Side-chain replacements in an antibody Fv against a K-box domain protein

The binder covered a mostly helical surface, rich in arginine and lysine, on a K-box domain-containing protein from Aegilops tauschii subsp. strangulata. All structures and effects described here were computed, and none was measured by experiment.

Target sequence: MLVIPELEQEVKLQSESKSTRKELRHLRMERDSVEDTIHRLEWSLQFEDLTENEKGKLLSEHDNLLQKLKGIRCLLRDAQMQHHQKFHKVWGQLMKTGYQNSRFAHQVMYL

Starting Fv: VH: QVQLVQSGAEVKKPGASVKVSCKASGYSLTYYEIVWVRQAPGQGLEWMGDLNPRVGKAFYSENFKGRVTMTRDTSTSTVYMELSSLRSEDTAVYYCARFNDDTDALDHWGQGTLVTVSS VL: DIQMTQSPSSLSASVGDRVTITCQASQDIAKFLSWYQQKPGKAPKLLIYYTDNLEDGVPSRFSGSGSGQDYTLTISSLQPEDFATYYCLQLRFLPSTFGQGTKLEIK

The predicted pose of the binder on its target:
């Protein structure tokens, strides 16, 4: 059974979760964009007739994008972990007290 | 521009199945949930279920008693709703809509697909 | 399941009138309520999200209010293009539930 202070905490967590979902969506969009660019570069390096200057330029850009992708993946992992840790403490109570049919509870399950 | 374009009208006999498609453009399908809603002639809107296209998980209305299945194909940016064991009362316009969890609303709707179930 | 009760089910009004449509939820939906307009043969169109936020492109004569279980859509000065059916939708709980609709007709 949820009391009034726990309901106020649930509303606060909903607001914070919305901010986290927005951040995760942005990072996934950026990751997907960088991955697409990397795949196009790799195709060019393997199959296009490139001068040595062009090849060198693409290899440098490829290395830069791989480092950027590594950074984005770390940020994603960290954001997902922080979200899970934050909500873990109240998750069991929310599911027991009838919040199991809350759209919020289902959204955080698949964040 | 965000668009949801649905497959065309269908005529089915009782006991058959129908599979309605909904193709998303103007955004990546996996970033937002898709909701399916139907409307019988002259009636109100009825929620059928939600699909999370990123992970392929759905939550279905119990009113359909396991007759509905929602799936996606991310490579074609398309979601599907399949309704089996059709009855005459399943005659309706079926809509897909995008759930925007920033606004908590259905901000874009497909044009609708008329499914007619008659003997 | 959360029941959403719209009032009235139908309404006749004249151009220029102020119109109020209400939705009552069977439980507290914490402002997770949106309003939709539907014209015959067309898909519904989002008007108001999260109780009182106007969707882009929607005329300012539309407004929403409410909290807890009681929510209101207001059209301040009815225009000819506003004759339609209006639905509320609660999005706090699964299953998501629509009100039964309010048909707004010309008097």
């Amino acid at each position: 059974m949820l009391v009034i202070p726990e309901l106020e905490q649930e509303v606060k967590l909903q607001s914070e979760s919305k901010s986290t979902r927005k951040e995760l969506r942005h990072l996934r969009m950026e990751r997907d964009s960088v991955e697409d660019t990397i795949h196009r570069l790799e195709w060019s390096l393997q199959f296009e007739d490139l001068t040595e200057n062009e090849k060198g330029k693409l290899l440098s850009e490829h290395d830069n994008l791989l480092q950027k992708l590594k950074g984005i993946r770390c940020l994603l992992r960290d954001a997902q972990m922080q979200h899970h840790q934050k909500f873990h403490k109240v998750w069991g109570q929310l599911m027991k007290t009838g919040y199991q049919n809350s759209r919020f509870a289902h959204q955080v399950m698949y964040l | 521009q965000v668009q949801l374009v649905q497959s065309g009208a269908e005529v089915k006999k009782p006991g058959a199945s129908v599979k309605v498609s909904c193709k998303a453009s103007g955004y990546s399908l996996t970033y937002y949930e898709i909701v399916w809603v139907r409307q019988a002639p002259g009636q109100g809107l009825e929620w059928m279920g939600d699909l999370n296209p990123r992970v392929g998980k759905a939550f279905y209305s119990e009113n359909f008693k396991g007759r509905v299945t929602m799936t996606r194909d991310t490579s074609t940016s398309t979601v599907y709703m399949e309704l089996s064991s059709l009855r005459s009362e399943d005659t309706a316009v079926y809509y897909c809509a995008r759930f925007n969890d920033d606004t908590d609303a259905l901000d874009h709707w497909g044009q609708g697909t008329l499914v007619t179930v008659s003997s | 399941d959360i029941q959403m009760t719209q009032s009235p089910s139908s309404l006749s009004a004249s151009v220029g009138d102020r119109v109020t449509i209400t939705c009552q939820a069977s439980q507290d939906i914490a402002k997770f309520l949106s309003w939709y307009q539907q014209k015959p043969g067309k898909a519904p169109k989002l008007l108001i999200y999260y109780t009182d936020n106007l969707e882009d492109g929607v005329p300012s004569r539309f407004s929403g209010s409410g909290s807890g279980q009681d929510y209101t859509l207001t059209i301040s000065s009815l225009q000819p293009e506003d004759f339609a059916t209006y639905y509320c939708l609660q999005l706090r709980f699964l299953p998501s539930t629509f009100g039964q609709g309010t048909k707004l007709e010309i008097k």

Binder residues carry the prefix H: for the heavy chain or L: for the light chain, and target residues have no prefix. Numbering is sequential along each chain. Each mutant was built on and compared with the working design, the best found up to that point.

(1) L:leucine 91 to glycine and L:arginine 92 to lysine: predicted binding held steady, and the starting Fv remained the working design. Both CDR-L3 residues still hydrogen-bonded to Arg103 through their main chains, and lysine preserved the salt bridge to Glu10. Backbone bonds can outlast a change of side chain, which probably explained the tolerance.

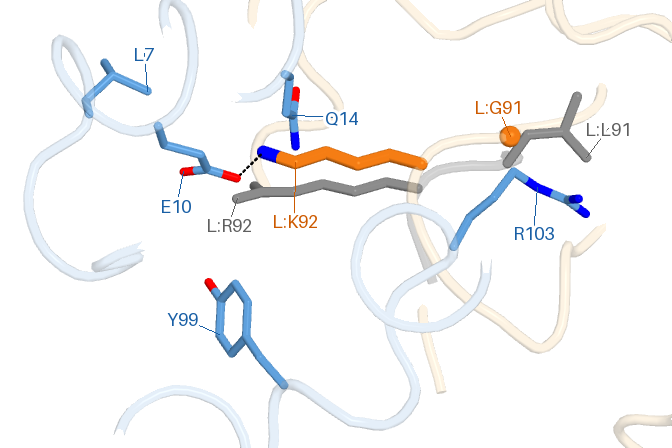
L:Leu91 to glycine and L:Arg92 to lysine near Glu10 and Arg103, with old side chains gray, new ones orange and target residues blue. The close-ups each come from a single predicted structure, whose polar contacts are dashed; the text counts only contacts that most of the models share.

(2) Given H:aspartate 102 to threonine and H:aspartate 104 to arginine, the binder was expected to bind worse, and the pair was dropped. These CDR-H3 carboxylates had formed salt bridges with Arg25 and Lys18, respectively. The mutant could not be placed reliably, but removing negative charge and adding an arginine plausibly suited this basic surface poorly.

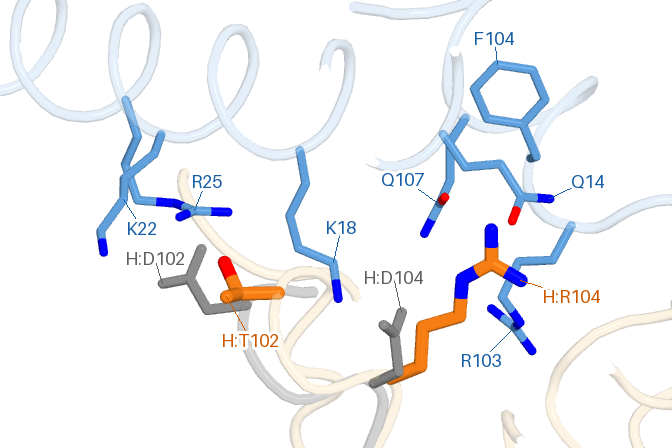
H:Asp102 to threonine and H:Asp104 to arginine, overlaid on the earlier pose near Lys18, Lys22 and Arg25.

(3) Here H:glycine 56 to aspartate with H:aspartate 102 to asparagine raised predicted binding, and the mutant became the working design. Position H:56, in CDR-H2, made no lasting contact before or after, while H:Asn102 gave up the Arg25 salt bridge and only grazed Lys18 and Arg25. The contacts did not explain the gain, but a charge at H:102 was evidently dispensable.

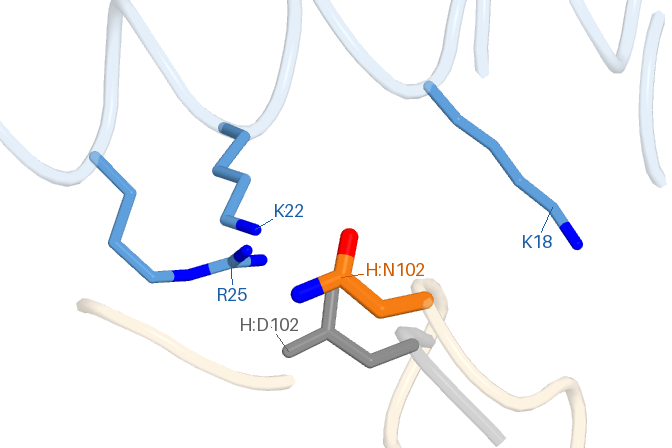
H:Asp102 to asparagine beside Lys18, Lys22 and Arg25.

(4) The mutant carrying H:tyrosine 31 to phenylalanine, H:arginine 54 to leucine and H:phenylalanine 59 to asparagine had much lower predicted affinity and was discarded. In CDR-H1, H:Tyr31 had lain against Arg25, Arg28 and Met29 and hydrogen-bonded to Asp32. In CDR-H2, H:Arg54 had bonded to the backbone of Tyr110 and Leu111, and H:Phe59 had rested on His106. No dependable pose emerged, so the loss of the hydroxyl, guanidinium or ring could each have contributed.

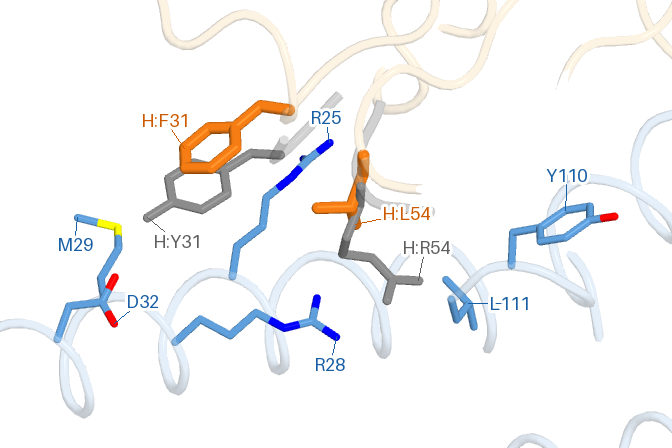
H:Tyr31 to phenylalanine and H:Arg54 to leucine, with Arg25, Arg28, Met29, Asp32 and Tyr110.

(5) H:tyrosine 32 to serine, L:arginine 92 to tyrosine and L:serine 96 to glycine: predicted binding deteriorated, and the working design stood. The replacements removed a ring lying on Arg25, the charge paired with Glu10 and a hydroxyl-bearing residue bonded to Arg103. With the new pose uncertain, none could be singled out.

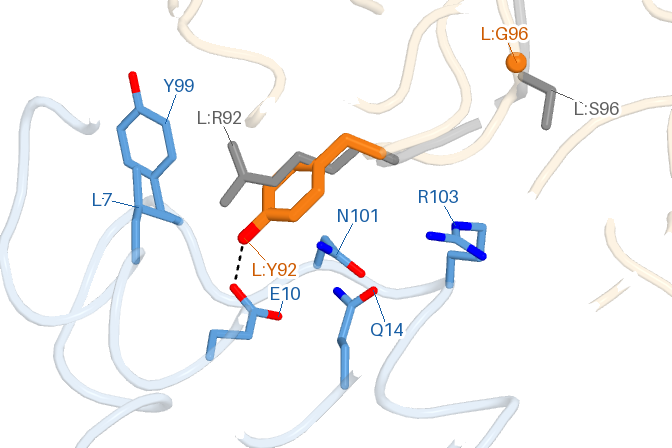
L:Arg92 to tyrosine and L:Ser96 to glycine near Glu10, Asn101 and Arg103.

(6) With H:tyrosine 32 to tryptophan, H:aspartate 101 to glutamine and L:phenylalanine 32 to isoleucine, the binder was likely to bind less well, and the set was rejected. H:Asp101 had bridged Arg21 and Arg25, while the aromatic residues had packed against Arg25 and Gln14. The model gave no trustworthy pose, although neutralizing an acid shared between arginines was a plausible cost.

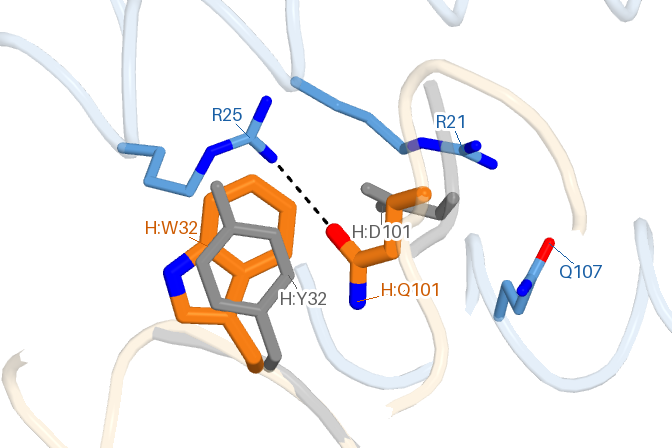
H:Asp101 to glutamine and H:Tyr32 to tryptophan, with Arg21, Arg25 and Gln107.

(7) Here H:aspartate 50 to glutamate, H:phenylalanine 99 to leucine and L:leucine 94 to glycine kept predicted binding steady and were not retained. All had engaged Arg103, by salt bridge or packing, and now only brushed it. L:Gly94 also lost the backbone bond to Asn101 and the packing on His106, and H:Glu33 lost its bridge to Arg103. New packing of H:Phe59 on Tyr110, and of H:Asp104 and L:Phe32 on Phe104, may have compensated.

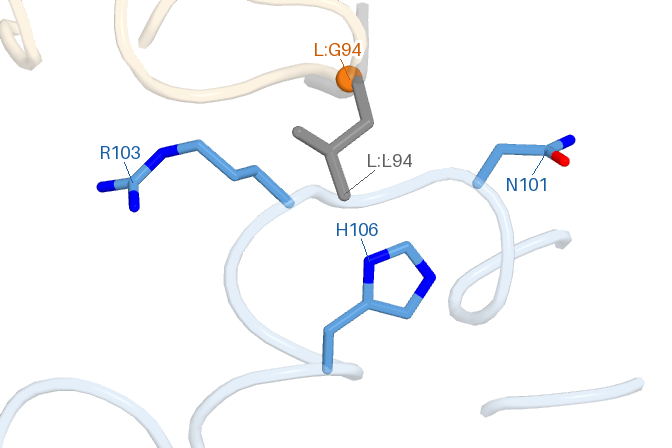
L:Leu94 to glycine beside Asn101, Arg103 and His106.

(8) The mutant with H:tyrosine 31 to glutamine, L:phenylalanine 32 to tyrosine and L:phenylalanine 93 to proline showed little change in computed affinity and was set aside. H:Gln31 kept the backbone bond to Arg25 and the packing on Arg25 and Met29, but not the contacts with Arg28 and Asp32. L:Tyr32 still lay on Gln14, whereas proline largely gave up the packing on Asn101. The H:Glu33 salt bridge again disappeared, perhaps offset by fresh packing on Leu7, Glu10 and Tyr110.

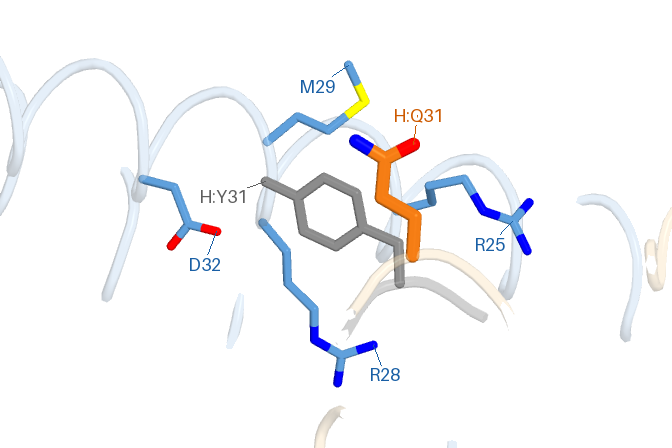
H:Tyr31 to glutamine, with Arg25, Arg28, Met29 and Asp32.

(9) H:phenylalanine 99 to tyrosine, L:aspartate 28 to asparagine and L:phenylalanine 32 to glutamine: predicted binding improved, and all were carried forward. H:Tyr99 kept a ring against Arg103 and added a hydrogen bond to Gln107. In CDR-L1, L:Gln32 exchanged packing on Gln14 for a hydrogen bond, while position L:28 still scarcely reached Leu7. Pairing polar groups with the target's glutamines probably helped, though no replacement was tested alone.

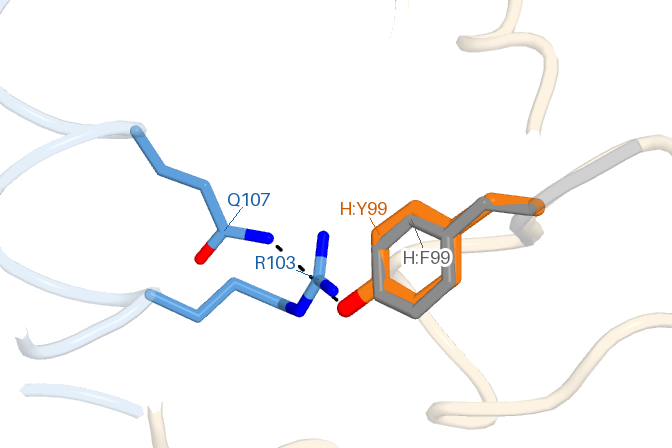
H:Phe99 to tyrosine beside Arg103 and Gln107.

(10) Given H:tyrosine 32 to arginine, H:arginine 54 to glutamine and L:glutamine 32 to lysine, the binder was expected to bind far worse, and none was kept. The original residues had packed on Arg25, bonded to the Tyr110 backbone and bonded to Gln14, respectively. The new arrangement could not be modelled with confidence. Repulsion between H:Arg32 and Arg25 was one possible cause.

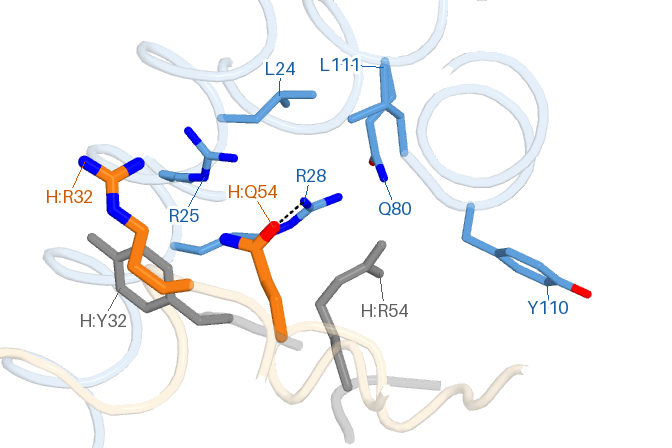
H:Arg54 to glutamine and H:Tyr32 to arginine near Arg25, Arg28 and Tyr110.

(11) Here H:tyrosine 32 to tryptophan with H:arginine 54 to glycine lowered predicted binding, leaving the working design unchanged. Tryptophan still packed on Arg25, but glycine abandoned Arg28 and the Tyr110 backbone. The bonds from H:Tyr31 to Asp32 and H:Tyr99 to Gln107 also vanished, although H:Thr30 and H:Asp101 took over those partners. The result suggested that H:Arg54 was useful despite the like charge of nearby Arg28.

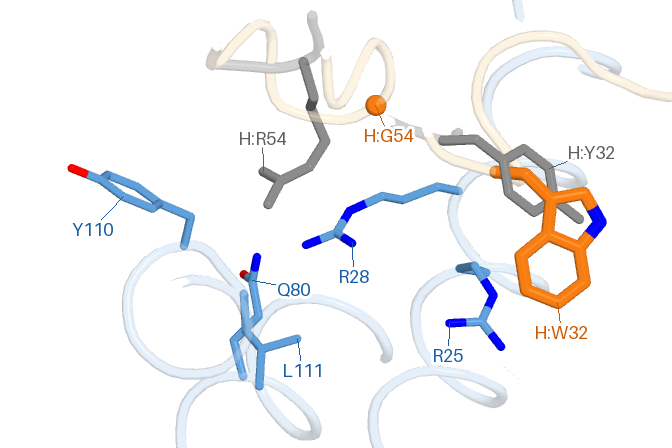
H:Arg54 to glycine and H:Tyr32 to tryptophan, with Arg25, Arg28 and Tyr110.

(12) The mutant bearing H:aspartate 101 to glutamate and L:glutamine 32 to threonine fell sharply in predicted affinity and was discarded. Glutamate retained the salt bridges to Arg21 and Arg25, but H:Tyr32 no longer packed on Arg25. Threonine lost contact with Gln14, which bonded to L:Arg92 instead. A longer acid and a shorter polar residue may have disturbed the fit, yet these modest shifts hardly accounted for so large a drop.

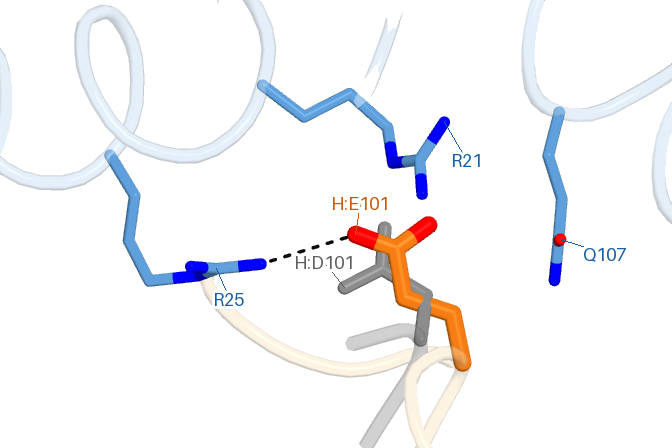
H:Asp101 to glutamate, with Arg21, Arg25 and Gln107.

(13) H:phenylalanine 59 to histidine, L:tyrosine 50 to valine and L:arginine 92 to tyrosine: predicted binding stayed about level, and the mutant was not adopted. Histidine preserved the packing on His106 and added a hydrogen bond, while valine, in CDR-L2, lost only a glancing contact with Lys18. L:Tyr92 kept the backbone bond to Arg103 and met Glu10 through packing and a hydrogen bond, apparently an adequate substitute for the salt bridge.

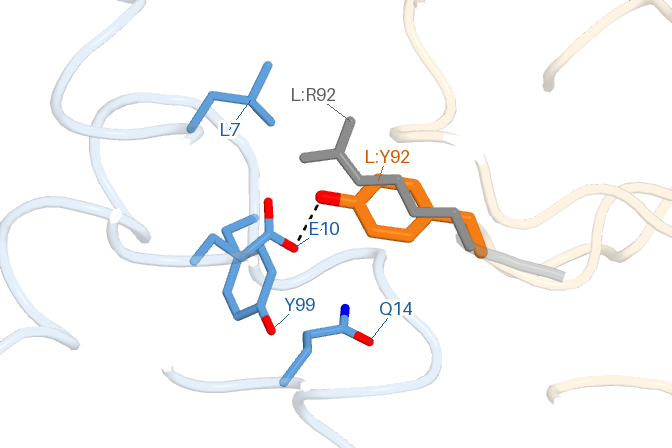
L:Arg92 to tyrosine near Leu7, Glu10 and Gln14.

(14) With H:aspartate 50 to glutamate, L:leucine 91 to glutamate and L:arginine 92 to lysine, the binder was expected to bind much as before, so the working design stood. H:Glu50 and L:Lys92 maintained the salt bridges to Arg103 and Glu10, the backbone bonds persisted, and L:Glu91 added a bridge to Arg103. That arginine already had acidic partners, so another may have offered little.

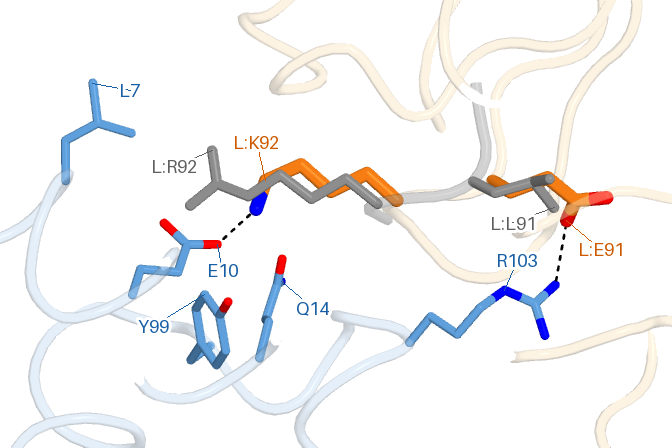
L:Leu91 to glutamate and L:Arg92 to lysine, with Glu10 and Arg103.

(15) Here H:leucine 29 to valine and H:threonine 103 to aspartate raised predicted binding, and both entered the working design. Neither position, in CDR-H1 and CDR-H3 respectively, touched the target consistently before or after. Contacts therefore gave no explanation, though altered loop shape or longer-range attraction to the basic surface was conceivable.

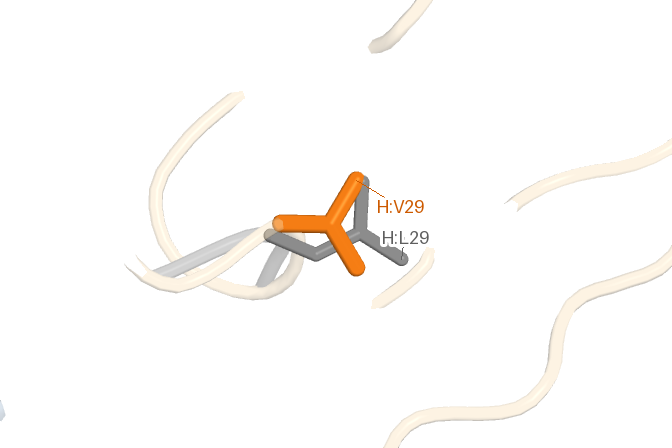
H:Leu29 to valine, with no target residue close enough to be drawn.

(16) The mutant with H:aspartate 50 to tyrosine and H:arginine 54 to lysine had lower computed affinity and was rejected. Lysine reproduced the arginine's contacts with Arg28 and the Tyr110 backbone, and L:Phe93 gained packing on Asn101. Tyrosine, however, forfeited the Arg103 salt bridge and only skimmed Arg103 and His106. Exchanging a small acid for a bulky ring seemed the likelier cause.

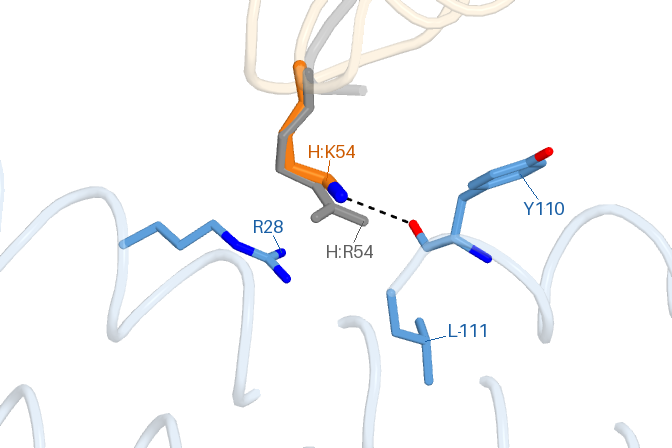
H:Arg54 to lysine beside Arg28, Tyr110 and Leu111.

(17) H:tyrosine 32 to glutamate and H:asparagine 102 to glutamine: predicted binding was essentially unchanged, and neither was retained. Glutamate still packed on Arg25 and added a salt bridge to it. H:Asn102, by this stage hydrogen-bonded to Arg25 and the Lys18 backbone, gave way to a glutamine that bonded to and packed on Lys18 alone. The gain and loss at Arg25 may have cancelled.

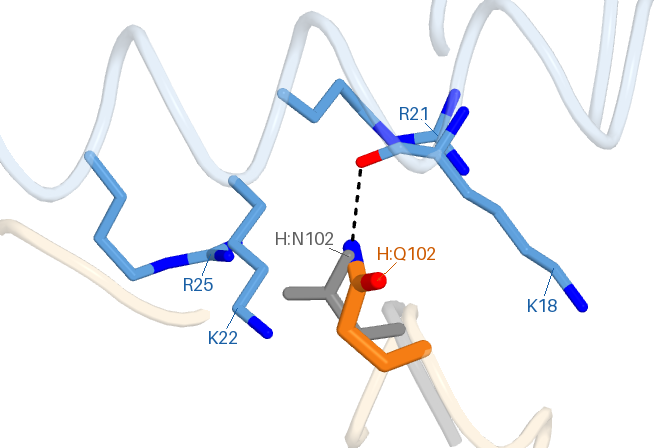
H:Asn102 to glutamine among Lys18, Arg21, Lys22 and Arg25.

(18) Given H:tyrosine 31 to tryptophan, H:asparagine 52 to aspartate and H:aspartate 104 to glycine, the binder was expected to bind far worse, and the set was dropped. Tryptophan kept its hydrogen bonds and the Met29 contact but no longer packed on Arg25 or Arg28, and position H:52 lost a faint contact with Tyr110. Glycine eliminated the Lys18 salt bridge. Nearby, H:Asp101 stopped packing on Arg21 and H:Asn102 traded its earlier bonds for one from its own backbone to Lys18, suggesting a wider loosening along the basic helix.

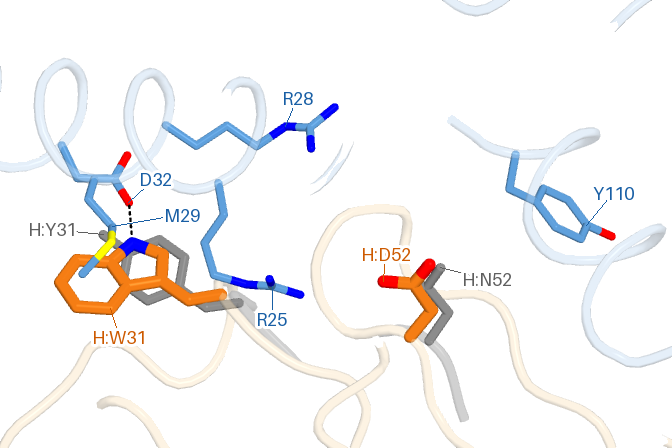
H:Tyr31 to tryptophan and H:Asn52 to aspartate, with Arg25, Arg28, Met29, Asp32 and Tyr110.

The best design overall was mutant 15, which also contained the replacements from mutants 3 and 9. Its predicted binding was far better than that of the starting Fv, and its interface was modelled with moderate confidence.

Final Fv: VH: QVQLVQSGAEVKKPGASVKVSCKASGYSVTYYEIVWVRQAPGQGLEWMGDLNPRVDKAFYSENFKGRVTMTRDTSTSTVYMELSSLRSEDTAVYYCARYNDNDDALDHWGQGTLVTVSS VL: DIQMTQSPSSLSASVGDRVTITCQASQNIAKQLSWYQQKPGKAPKLLIYYTDNLEDGVPSRFSGSGSGQDYTLTISSLQPEDFATYYCLQLRFLPSTFGQGTKLEIK

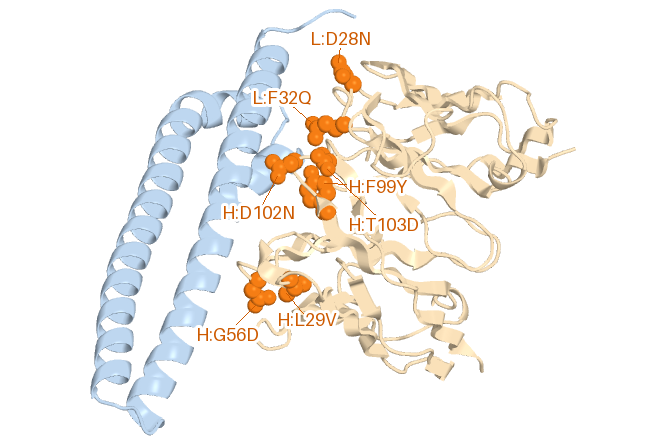
The final complex, with the target pale blue, the binder pale orange and side chains that differ from the start as orange spheres.

Because replacements always came in groups, preferences at single positions remained inferences. Along the basic helix, the predictions favored aspartate at H:101 for Arg21 and Arg25, and at H:104 for Lys18, while a neutral amide sufficed at H:102. Tyrosine suited H:31 and H:32 against Arg25, although glutamine and glutamate, respectively, were tolerated. Around Arg103, the models favored acids at H:33 and H:50, serine at L:96, backbone bonds from CDR-L3 and a tyrosine at H:99 that also reached Gln107. Elsewhere they favored glutamine at L:32 for Gln14, arginine at H:54 for the Tyr110 backbone, a ring at H:59 for His106, and a positive or hydrogen-bonding side chain at L:92 for Glu10.

The predictions argued against placing new positive charges opposite the basic helix, putting a bulky ring at H:50, or replacing H:Arg54, H:Asp101 or H:Asp104, since every mutant that did so had weaker computed binding. An extra salt bridge was no guarantee of a predicted gain.